Mutating an antibody Fv against Msed_0897

A tryptophan projecting from a helix marked the site on the target, the UPF0248 protein Msed_0897 from Metallosphaera sedula. All structures and binding outcomes described here were computed, not measured.

Target sequence: MTIKDELNRILWTRRDLENYSVLIVDRFKGLVEIPFPRIERVDNTYIYLDDDTVIPIHRVMEIRMKGQVIWSRTANRR

Starting antibody Fv: VH: EVQLVQSGAEVKKPGASVKVSCKASGYTFTQSMIHWVRQAPGQGLEWIGGILTNSDFIKYRQKFQGRVTMTADTSTSTVYMELSSLRSEDTAVYYCARQNRSVRDGTVKFSVDVWGQGTLVTVSS VL: DVQVTQSPSSLSASVGDRVTITCRSSQSLLQSGVYTSLSWYLHKPGKAPQLLIYETSNRASGVPDRFSGSGSGTDFTLTISSLQPEDFATYYCMQLRGNRLTFGQGTKVEIK

Backbone model:
Amino acid sequence: MTIKDELNRILWTRRDLENYSVLIVDRFKGLVEIPFPRIERVDNTYIYLDDDTVIPIHRVMEIRMKGQVIWSRTANRR
Amino acid sequence: EVQLVQSGAEVKKPGASVKVSCKASGYTFTQSMIHWVRQAPGQGLEWIGGILTNSDFIKYRQKFQGRVTMTADTSTSTVYMELSSLRSEDTAVYYCARQNRSVRDGTVKFSVDVWGQGTLVTVSS
Amino acid sequence: DVQVTQSPSSLSASVGDRVTITCRSSQSLLQSGVYTSLSWYLHKPGKAPQLLIYETSNRASGVPDRFSGSGSGTDFTLTISSLQPEDFATYYCMQLRGNRLTFGQGTKVEIK
Repeated sequence: MTIKDELNRILWTRRDLENYSVLIVDRFKGLVEIPFPRIERVDNTYIYLDDDTVIPIHRVMEIRMKGQVIWSRTANRR
Repeated sequence: EVQLVQSGAEVKKPGASVKVSCKASGYTFTQSMIHWVRQAPGQGLEWIGGILTNSDFIKYRQKFQGRVTMTADTSTSTVYMELSSLRSEDTAVYYCARQNRSVRDGTVKFSVDVWGQGTLVTVSS
Repeated sequence: DVQVTQSPSSLSASVGDRVTITCRSSQSLLQSGVYTSLSWYLHKPGKAPQLLIYETSNRASGVPDRFSGSGSGTDFTLTISSLQPEDFATYYCMQLRGNRLTFGQGTKVEIK
């Protein structure tokens, strides 16, 4: 399952988005955690945030629910 | 002016397949889920399934699992529903409908708000 | 497997009447986690269904305020405060749950 598909599954089936976050690699800050409520949409290439920030989807390393990793780039490689 | 425009009426024999198209306009196609719903003569509305147009996220009603296939073509903003092994009870008007996702004050809201005009599929021997 | 049951299956009414239609879900819409909501549609032969109410009580754009929705949990109501000639139609409730749609059986509102 691609990262895009997993992100969209959560965005389109869950009400409790405040429990979910993504962990991304930022060139200047290292690892940054972004809560799902900040995500407006996801396309094939980018995650779009509520402040017009655009994040390349390949920078996502993990999806977490209540702090627990539920998807990881290394554990979910296909 | 969000619109869903469907392909025209079809007449089929039992055992054949039908593929109905639904072309979207007036909104960002890749940000929606498209559902298919049918109404047989004298019957109520019946959900068939839905597809998120930019992913592998597809849901089918159990009754149709194995007979229905939904696909999306983002280059033409069109969703297709194919129903195989047709029977007389598959005679119905088939609708596509958009599930819209919006966020207001941090709260997600969904609605199934825009419907296609319907496509009559008649299955007769 | 969620079931949604409407009542009545049909009713006869006159212009100006107050009409009430009920909808019951076999499973509470108050469950956390999975997105669940209840909507109401108007449907006339030869026309596409028209969204009236979403998320229990929110009127869709362009829907007159004579239409109102209420309820919670398993029990929901659509009210038409003063029936108009264009309101003679079949009404459906619909549950959206985790991207699955379940329709009630419909309620046909006929002219008396």

Numbering is sequential along each chain and follows no antibody scheme. In the starting model, heavy-chain Met33, Leu52, Gln99, Arg101 and Phe110 surrounded that tryptophan, target Trp12. Light-chain CDR-L1 lay along target Thr13, Arg14 and Arg15, hydrogen bonding through its backbone. Each round of mutation began from the best design so far, the parent.

Round 1 made heavy-chain V108A in CDR-H3, where the valine had only grazed target Leu17. For this variant, predicted affinity held steady, and the parent stayed. The alanine rested against Leu17 and formed a backbone hydrogen bond with target Arg15, while polar contacts rearranged in CDR-H1 and CDR-H2. The valine's extra methyl groups were apparently dispensable.

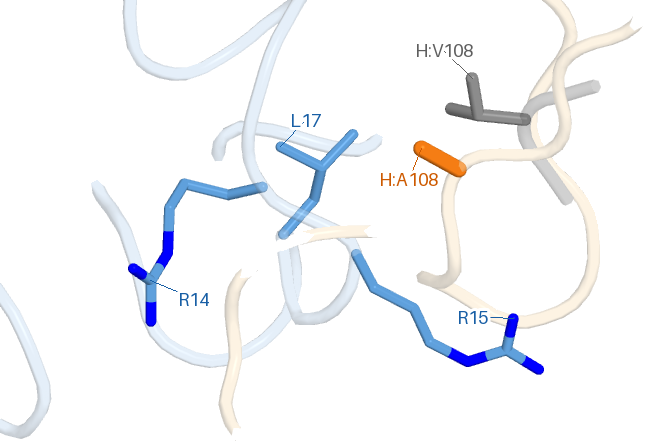
Heavy-chain V108A beside target Arg14, Arg15 and Leu17, with the old side chain gray, the new one orange and the target residues blue. In every panel, a dashed line is a polar contact in that particular model; only those that persist from model to model count as bonds in the text.

Round 2 examined heavy-chain L52V in CDR-H2, where the leucine lay against target Asn8 and Trp12. Predicted binding was slightly enhanced, and the variant became the parent. Valine kept the same partners, so the contacts did not explain the gain, though a shorter, less flexible side chain may have fitted more easily beside the indole.

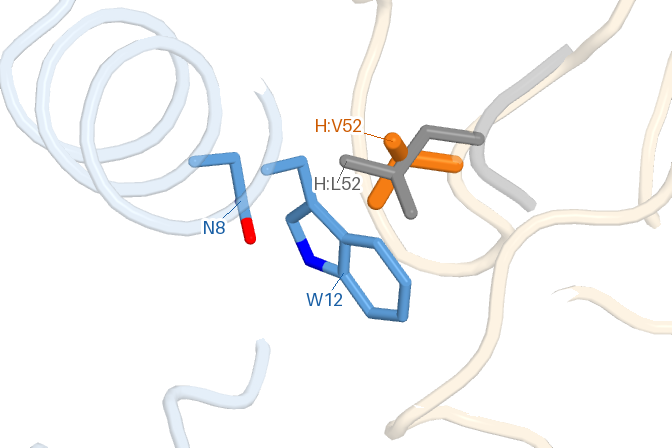
Heavy-chain L52V with target Asn8 and Trp12.

Round 3 combined heavy-chain D56N, at a CDR-H2 residue skirting target Asp5, with light-chain Y35Q+T36E. The tyrosine had leaned on target Arg15, to which the threonine's backbone was bonded. Against the target, the variant showed a predicted loss in affinity and was dropped. Both light-chain backbone bonds survived and Asn56 gained one to Asp5, but glutamine did not replace the ring's packing. That may have been the cost, along with a lost bond from heavy-chain Arg101 to target Glu40.

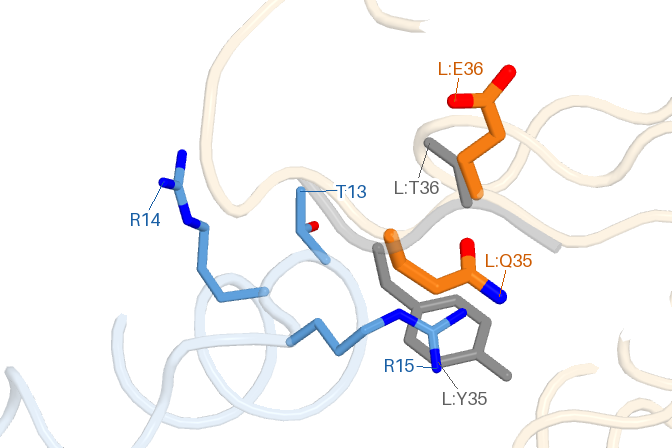
Light-chain Y35Q+T36E with target Thr13, Arg14 and Arg15.

Round 4 made heavy-chain V103I, at a CDR-H3 position without a consistent target partner. The modelled affinity was essentially unchanged, and the parent was retained. Isoleucine found no partner either, so its extra carbon presumably had nothing to cover.

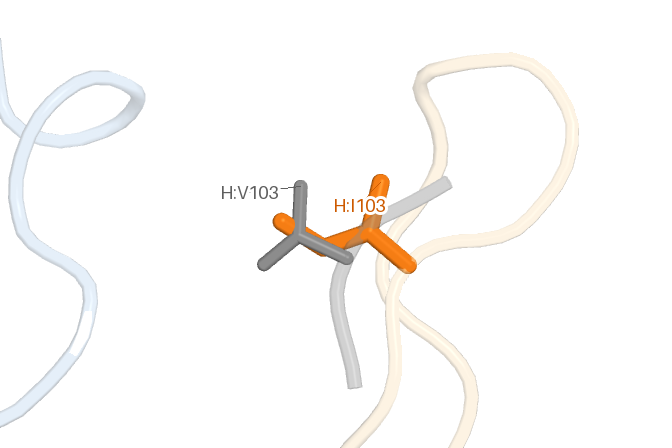
Heavy-chain V103I, with no target residue near enough to draw.

Round 5 examined heavy-chain Q31N+V52L with light-chain V34I. Gln31 in CDR-H1 had contacted target Arg41, Val52 sat against target Asn8 and Trp12, and Val34 brushed target residues 13 to 15. Predicted binding was about the same, so the parent stayed. Leucine kept the valine's partners, while Asn31 and Ile34 made only glancing contact. A new salt bridge from heavy-chain Asp56 to target Lys4 may have offset hydrogen bonds lost elsewhere.

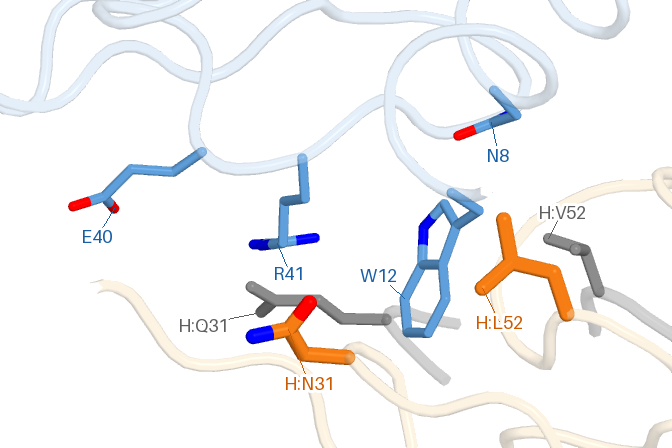
Heavy-chain Q31N+V52L with target Asn8, Trp12, Glu40 and Arg41.

Round 6 introduced heavy-chain S55Y+R101Y+F110I. Ser55 had touched target Lys4, Arg101 and Phe110 flanked target Trp12, and the arginine also bonded to the target backbone at Leu11 and Glu40. The variant registered a large predicted loss and was discarded. It could not be placed reliably on the target, leaving its contacts unknown, but altering two walls of the tryptophan pocket was a plausible cause.

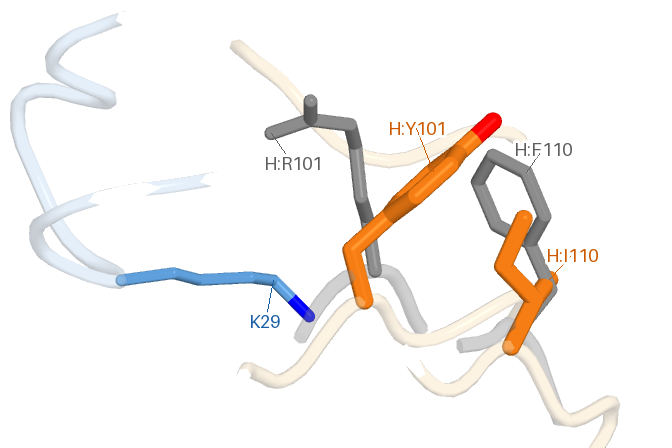
Heavy-chain R101Y+F110I with target Lys29, the parent superposed on the variant's pose.

Round 7 joined heavy-chain Q99V, beside target Trp12, to light-chain V34Q+Y35N, where the valine had been peripheral and the tyrosine lay against target Arg15. For this variant, predicted affinity declined, and the parent stood. Val99 still met Trp12, and both new light-chain residues made hydrogen bonds. These apparently did not repay the loss of the tyrosine's packing and of the bonds from heavy-chain Asn54 and Arg101 to the target backbone at Val42 and Glu40.

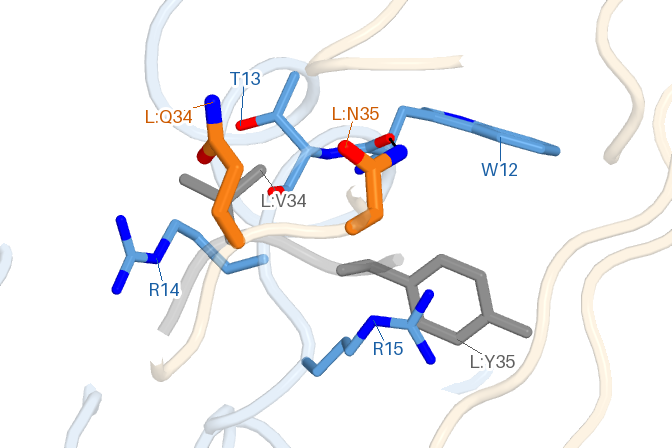
Light-chain V34Q+Y35N with target Trp12, Thr13, Arg14 and Arg15.

Round 8 examined heavy-chain R101M alone. The arginine had lain along target Leu11 and Trp12 while bonding to the backbone of target Leu11 and Glu40. Predicted binding was diminished, and the mutation was not kept. Methionine preserved the packing, but its side chain cannot donate hydrogen bonds. This suggested that the guanidinium's hold on backbone carbonyls mattered beyond the nonpolar contact of the arginine's stem.

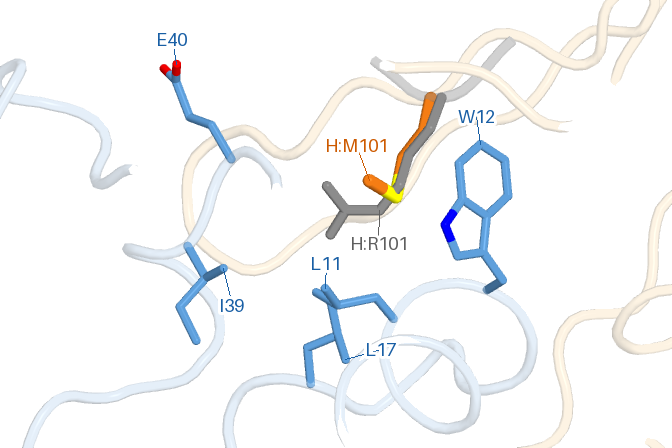
Heavy-chain R101M with target Leu11, Trp12, Leu17, Ile39 and Glu40.

Round 9 made heavy-chain T28R+N54T+V108L with light-chain S32Y. Asn54 had bonded to the backbone of target Val42 and touched Asp43 beside it, Val108 met target Leu17, and Thr28 and Ser32 made little or no contact. The computed result was a large loss in affinity, and the variant was set aside. No dependable binding geometry emerged. Threonine may have lacked the asparagine's reach, but the mutations could not be separated.

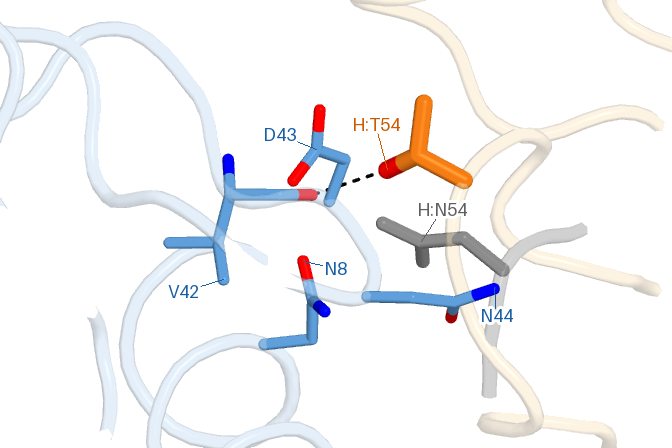
Heavy-chain N54T with target Asn8, Val42, Asp43 and Asn44.

Round 10 paired heavy-chain R101V, at the residue linking target Leu11, Trp12 and Glu40, with light-chain S32W+G33R+Y35W, in the loop running along target Thr13 to Arg15. Predicted affinity fell steeply, and the parent remained. The new pose was too uncertain to interpret. Valine could not supply the arginine's side-chain bonds, and the bulky light-chain residues may also have disturbed the backbone pairing.

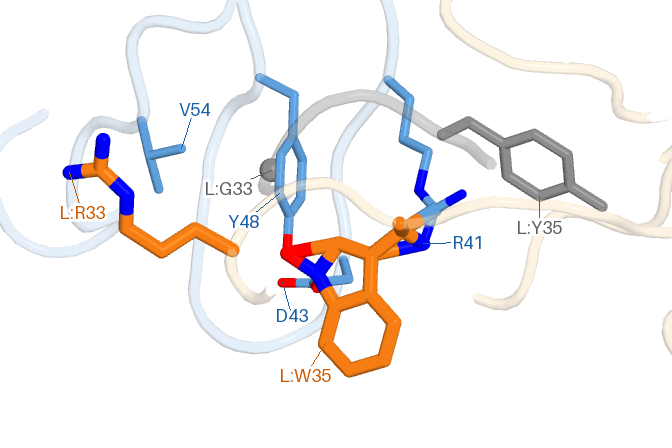
Light-chain G33R+Y35W with target Arg41, Asp43, Tyr48 and Val54, the parent superposed on the variant's pose.

Round 11 examined heavy-chain R101W+F110E with light-chain G98L. Both heavy-chain residues had bordered target Trp12, and Gly98 in CDR-L3 just reached target Thr13. Predicted binding was greatly diminished, and none was kept. The model settled on no trustworthy arrangement. Removing the arginine while putting a carboxylate in place of a nonpolar ring probably spoiled the pocket.

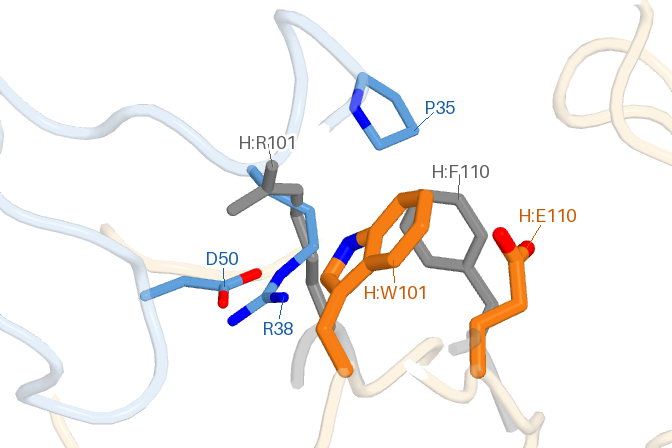
Heavy-chain R101W+F110E with target Pro35, Arg38 and Asp50, the parent superposed on the variant's pose.

Round 12 brought heavy-chain M33F+N54D+F57I together with light-chain V34I at the interface's edge. Met33 had contacted target Trp12, Asn54 target Val42 and Asp43, and Phe57 target Arg9 and Thr13. The variant showed a large predicted loss and was dropped. Its placement was unreliable, so any cause was conjecture: phenylalanine might have crowded Trp12, and aspartate would have replaced a hydrogen-bond donor with a negative charge near Asp43.

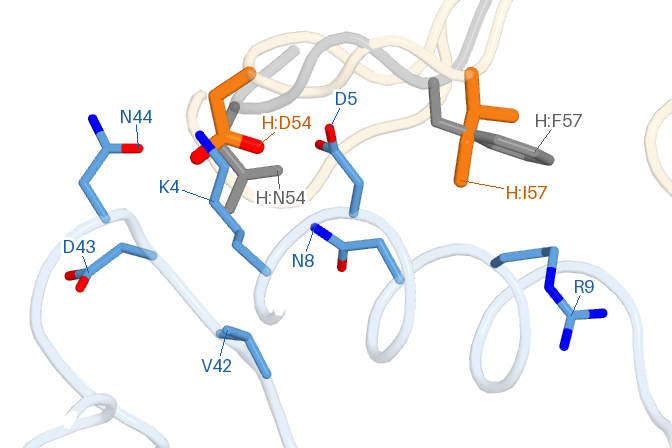
Heavy-chain N54D+F57I with target Lys4, Asp5, Asn8, Arg9, Val42, Asp43 and Asn44.

Round 13 made heavy-chain M33F+V52L+Q99E, all at residues touching target Trp12, with light-chain T36S, where the backbone bonded to target Arg15. For this variant, predicted affinity declined sharply, and the parent stayed. Each new residue kept its predecessor's contacts, but heavy-chain Asn54 lost its bond to target Val42, as did light-chain Gly33 to target Arg14. Extra bulk and charge around the indole may have strained the wider fit.

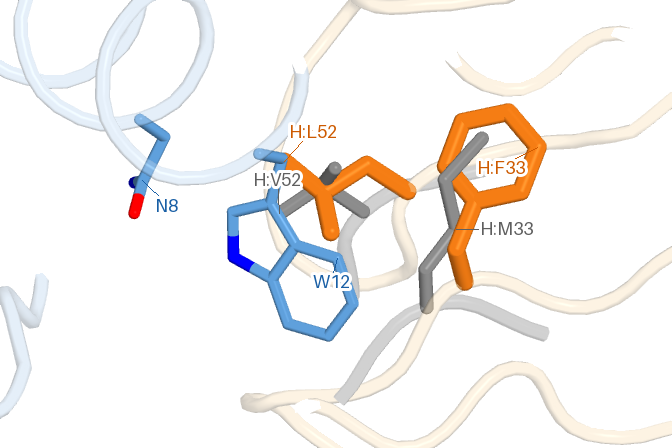
Heavy-chain M33F+V52L with target Asn8 and Trp12.

Round 14 examined heavy-chain Q31N+F57I+Q99E with light-chain V34I. Gln31 had rested on target Arg41, Phe57 on target Arg9 and Thr13, and Gln99 on target Trp12, while Val34 was marginal. Modelled binding was weakened, and the variant was rejected. The pose shifted, with Glu99 leaving Trp12 for a salt bridge to target Arg14 and Ile57 meeting Arg9 and Trp12. Bonds to the target backbone at Leu11 and Val42 disappeared, which the new contacts apparently could not offset.

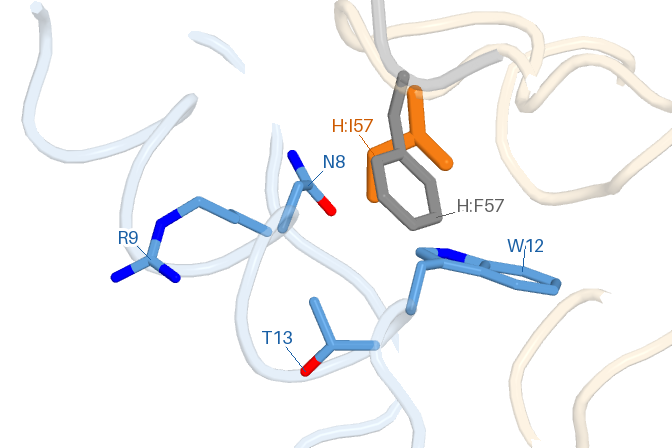
Heavy-chain F57I with target Asn8, Arg9, Trp12 and Thr13, the parent superposed on the variant's pose.

Round 15 made heavy-chain V108I, where the valine lay against target Leu17. The prediction showed no appreciable change in affinity, and the parent was retained. Isoleucine made the same contact. Taken with the earlier alanine, this suggested a position tolerant of aliphatic side chains of different sizes.

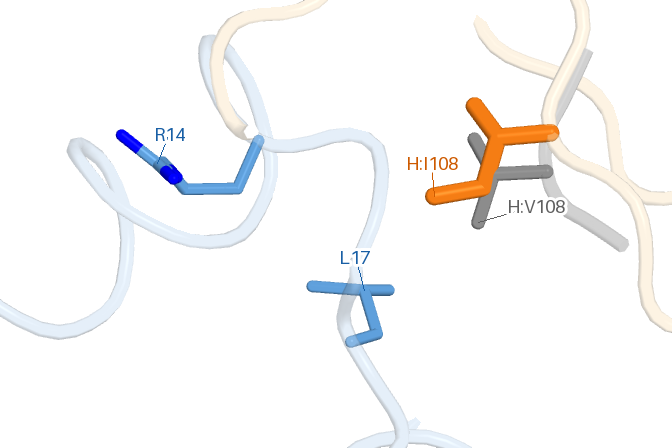
Heavy-chain V108I with target Arg14 and Leu17.

Round 16 combined heavy-chain Q31R with light-chain G33Q+N99S. Gln31 had contacted target Arg41, the Gly33 backbone bonded to target Arg14 and Arg15, and Asn99 in CDR-L3 touched target Thr13. For this variant, predicted affinity improved, and it became the parent. Arg31 formed a salt bridge with target Glu40, despite lying near the like-charged Arg41. Gln33 lost the Arg14 bond but reached target Asp16, and Ser99 hydrogen bonded to the backbone of target Trp12. Any of these new contacts could have contributed.

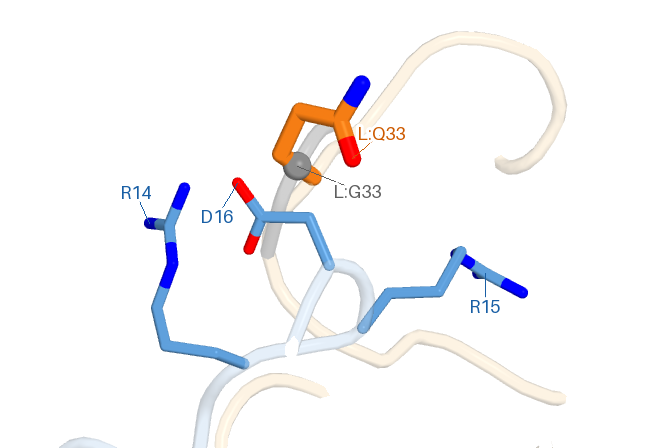
Light-chain G33Q with target Arg14, Arg15 and Asp16.

Round 17 examined heavy-chain R31N+F57I+T107Q with light-chain Q33G. Arg31 and Gln33 had made the contacts just described, Phe57 covered target Asn8, Arg9 and Thr13, and Thr107 had no regular partner. Predicted binding was slightly enhanced, giving a new parent. Asn31 gave up the salt bridge but stayed against target Arg41, Ile57 met target Asp5, and Gln107 remained free. The restored glycine bonded through its backbone to target Arg14, Arg15 and Asp16, and heavy-chain Asn54 gained bonds to target Lys4 and Asn8. That hydrogen bonding may have outweighed what was lost.

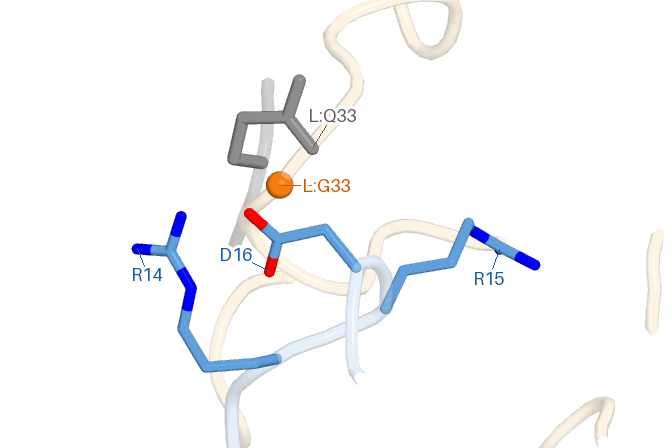
Light-chain Q33G with target Arg14, Arg15 and Asp16.

Round 18 made heavy-chain M33F+V52L, both at residues lying against target Trp12, with light-chain S99N, where serine bonded to that tryptophan's backbone. The variant showed a predicted loss in affinity and was not kept. Those contacts persisted, but heavy-chain Asn31 moved from target Arg41 to Trp12, and heavy-chain Asn54 traded its bonds to target Asn8 and Val42 for one to Asn44. As in round 13, a bulkier pocket lining may have displaced its neighbours.

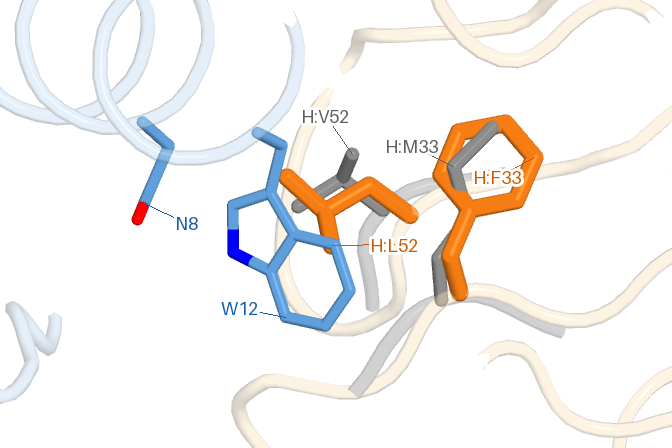
Heavy-chain M33F+V52L with target Asn8 and Trp12.

Round 19 made heavy-chain D56R, where the aspartate sat near the like-charged target Asp5 and bonded to it through the backbone. For this variant, predicted affinity declined, and the parent stood. Arginine kept the backbone bond but formed no salt bridge. Heavy-chain Ile57 picked up target Met1, while heavy-chain Asn31 lost target Arg41. These changes did not clearly explain the decline.

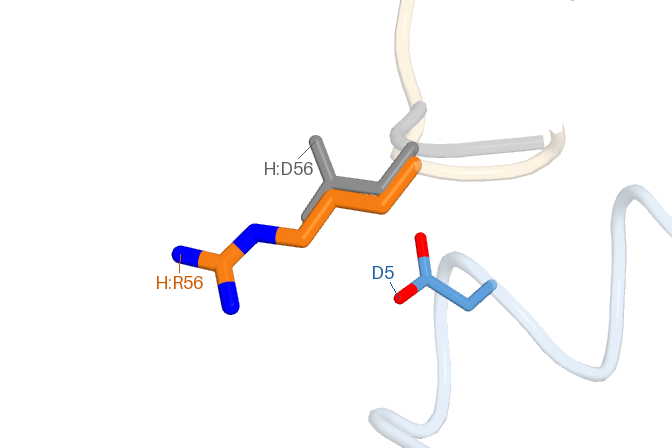
Heavy-chain D56R with target Asp5.

The best design was therefore that of round 17, carrying heavy-chain Q31N+L52V+F57I+T107Q and light-chain N99S relative to the start. It was predicted to bind far better than the starting Fv, although its interface was modelled with only moderate confidence.

Final antibody Fv: VH: EVQLVQSGAEVKKPGASVKVSCKASGYTFTNSMIHWVRQAPGQGLEWIGGIVTNSDIIKYRQKFQGRVTMTADTSTSTVYMELSSLRSEDTAVYYCARQNRSVRDGQVKFSVDVWGQGTLVTVSS VL: DVQVTQSPSSLSASVGDRVTITCRSSQSLLQSGVYTSLSWYLHKPGKAPQLLIYETSNRASGVPDRFSGSGSGTDFTLTISSLQPEDFATYYCMQLRGSRLTFGQGTKVEIK

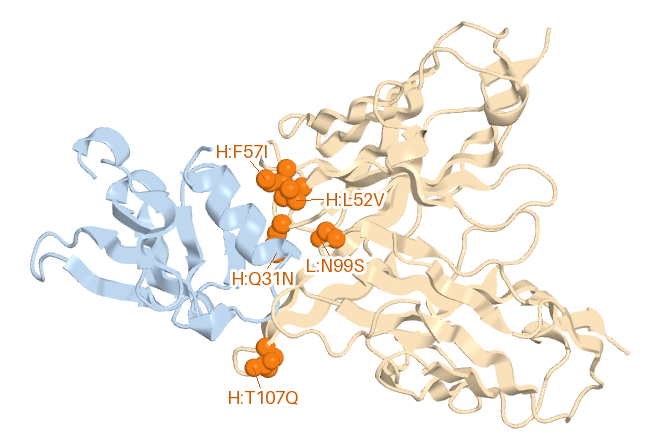
The whole final complex, with the target pale blue, the binder pale orange and the side chains that differ from the start as orange spheres.

Overall, the predictions favored a snug pocket for target Trp12, ringed by hydrogen bonds to the target backbone. The preferred heavy-chain lining was a flexible Met33, a compact Val52, a neutral Gln99 and an aromatic Phe110, with Arg101 supplying both packing and hydrogen-bond donors. Of these, only the slight advantage of Val52 and the value of Arg101 were isolated by single mutations. Around the pocket, the better models kept an amide at heavy-chain 54 for target Val42, a light-chain Tyr35 ring against target Arg15, and a closely paired CDR-L1 backbone, with glycine at light-chain 33 in the best design. A small polar serine at light-chain 99 accompanied the later gains but was never tested alone.

The predictions disfavored replacing heavy-chain Arg101 or reversing the charge of heavy-chain Asp56, as well as combinations that put phenylalanine at heavy-chain 33, placed acids around the indole, or removed heavy-chain Asn54 or light-chain Tyr35. Aliphatic swaps at heavy-chain 103 and 108 made little difference, and a new salt bridge was no guarantee of a computed gain when the existing backbone bonds gave way.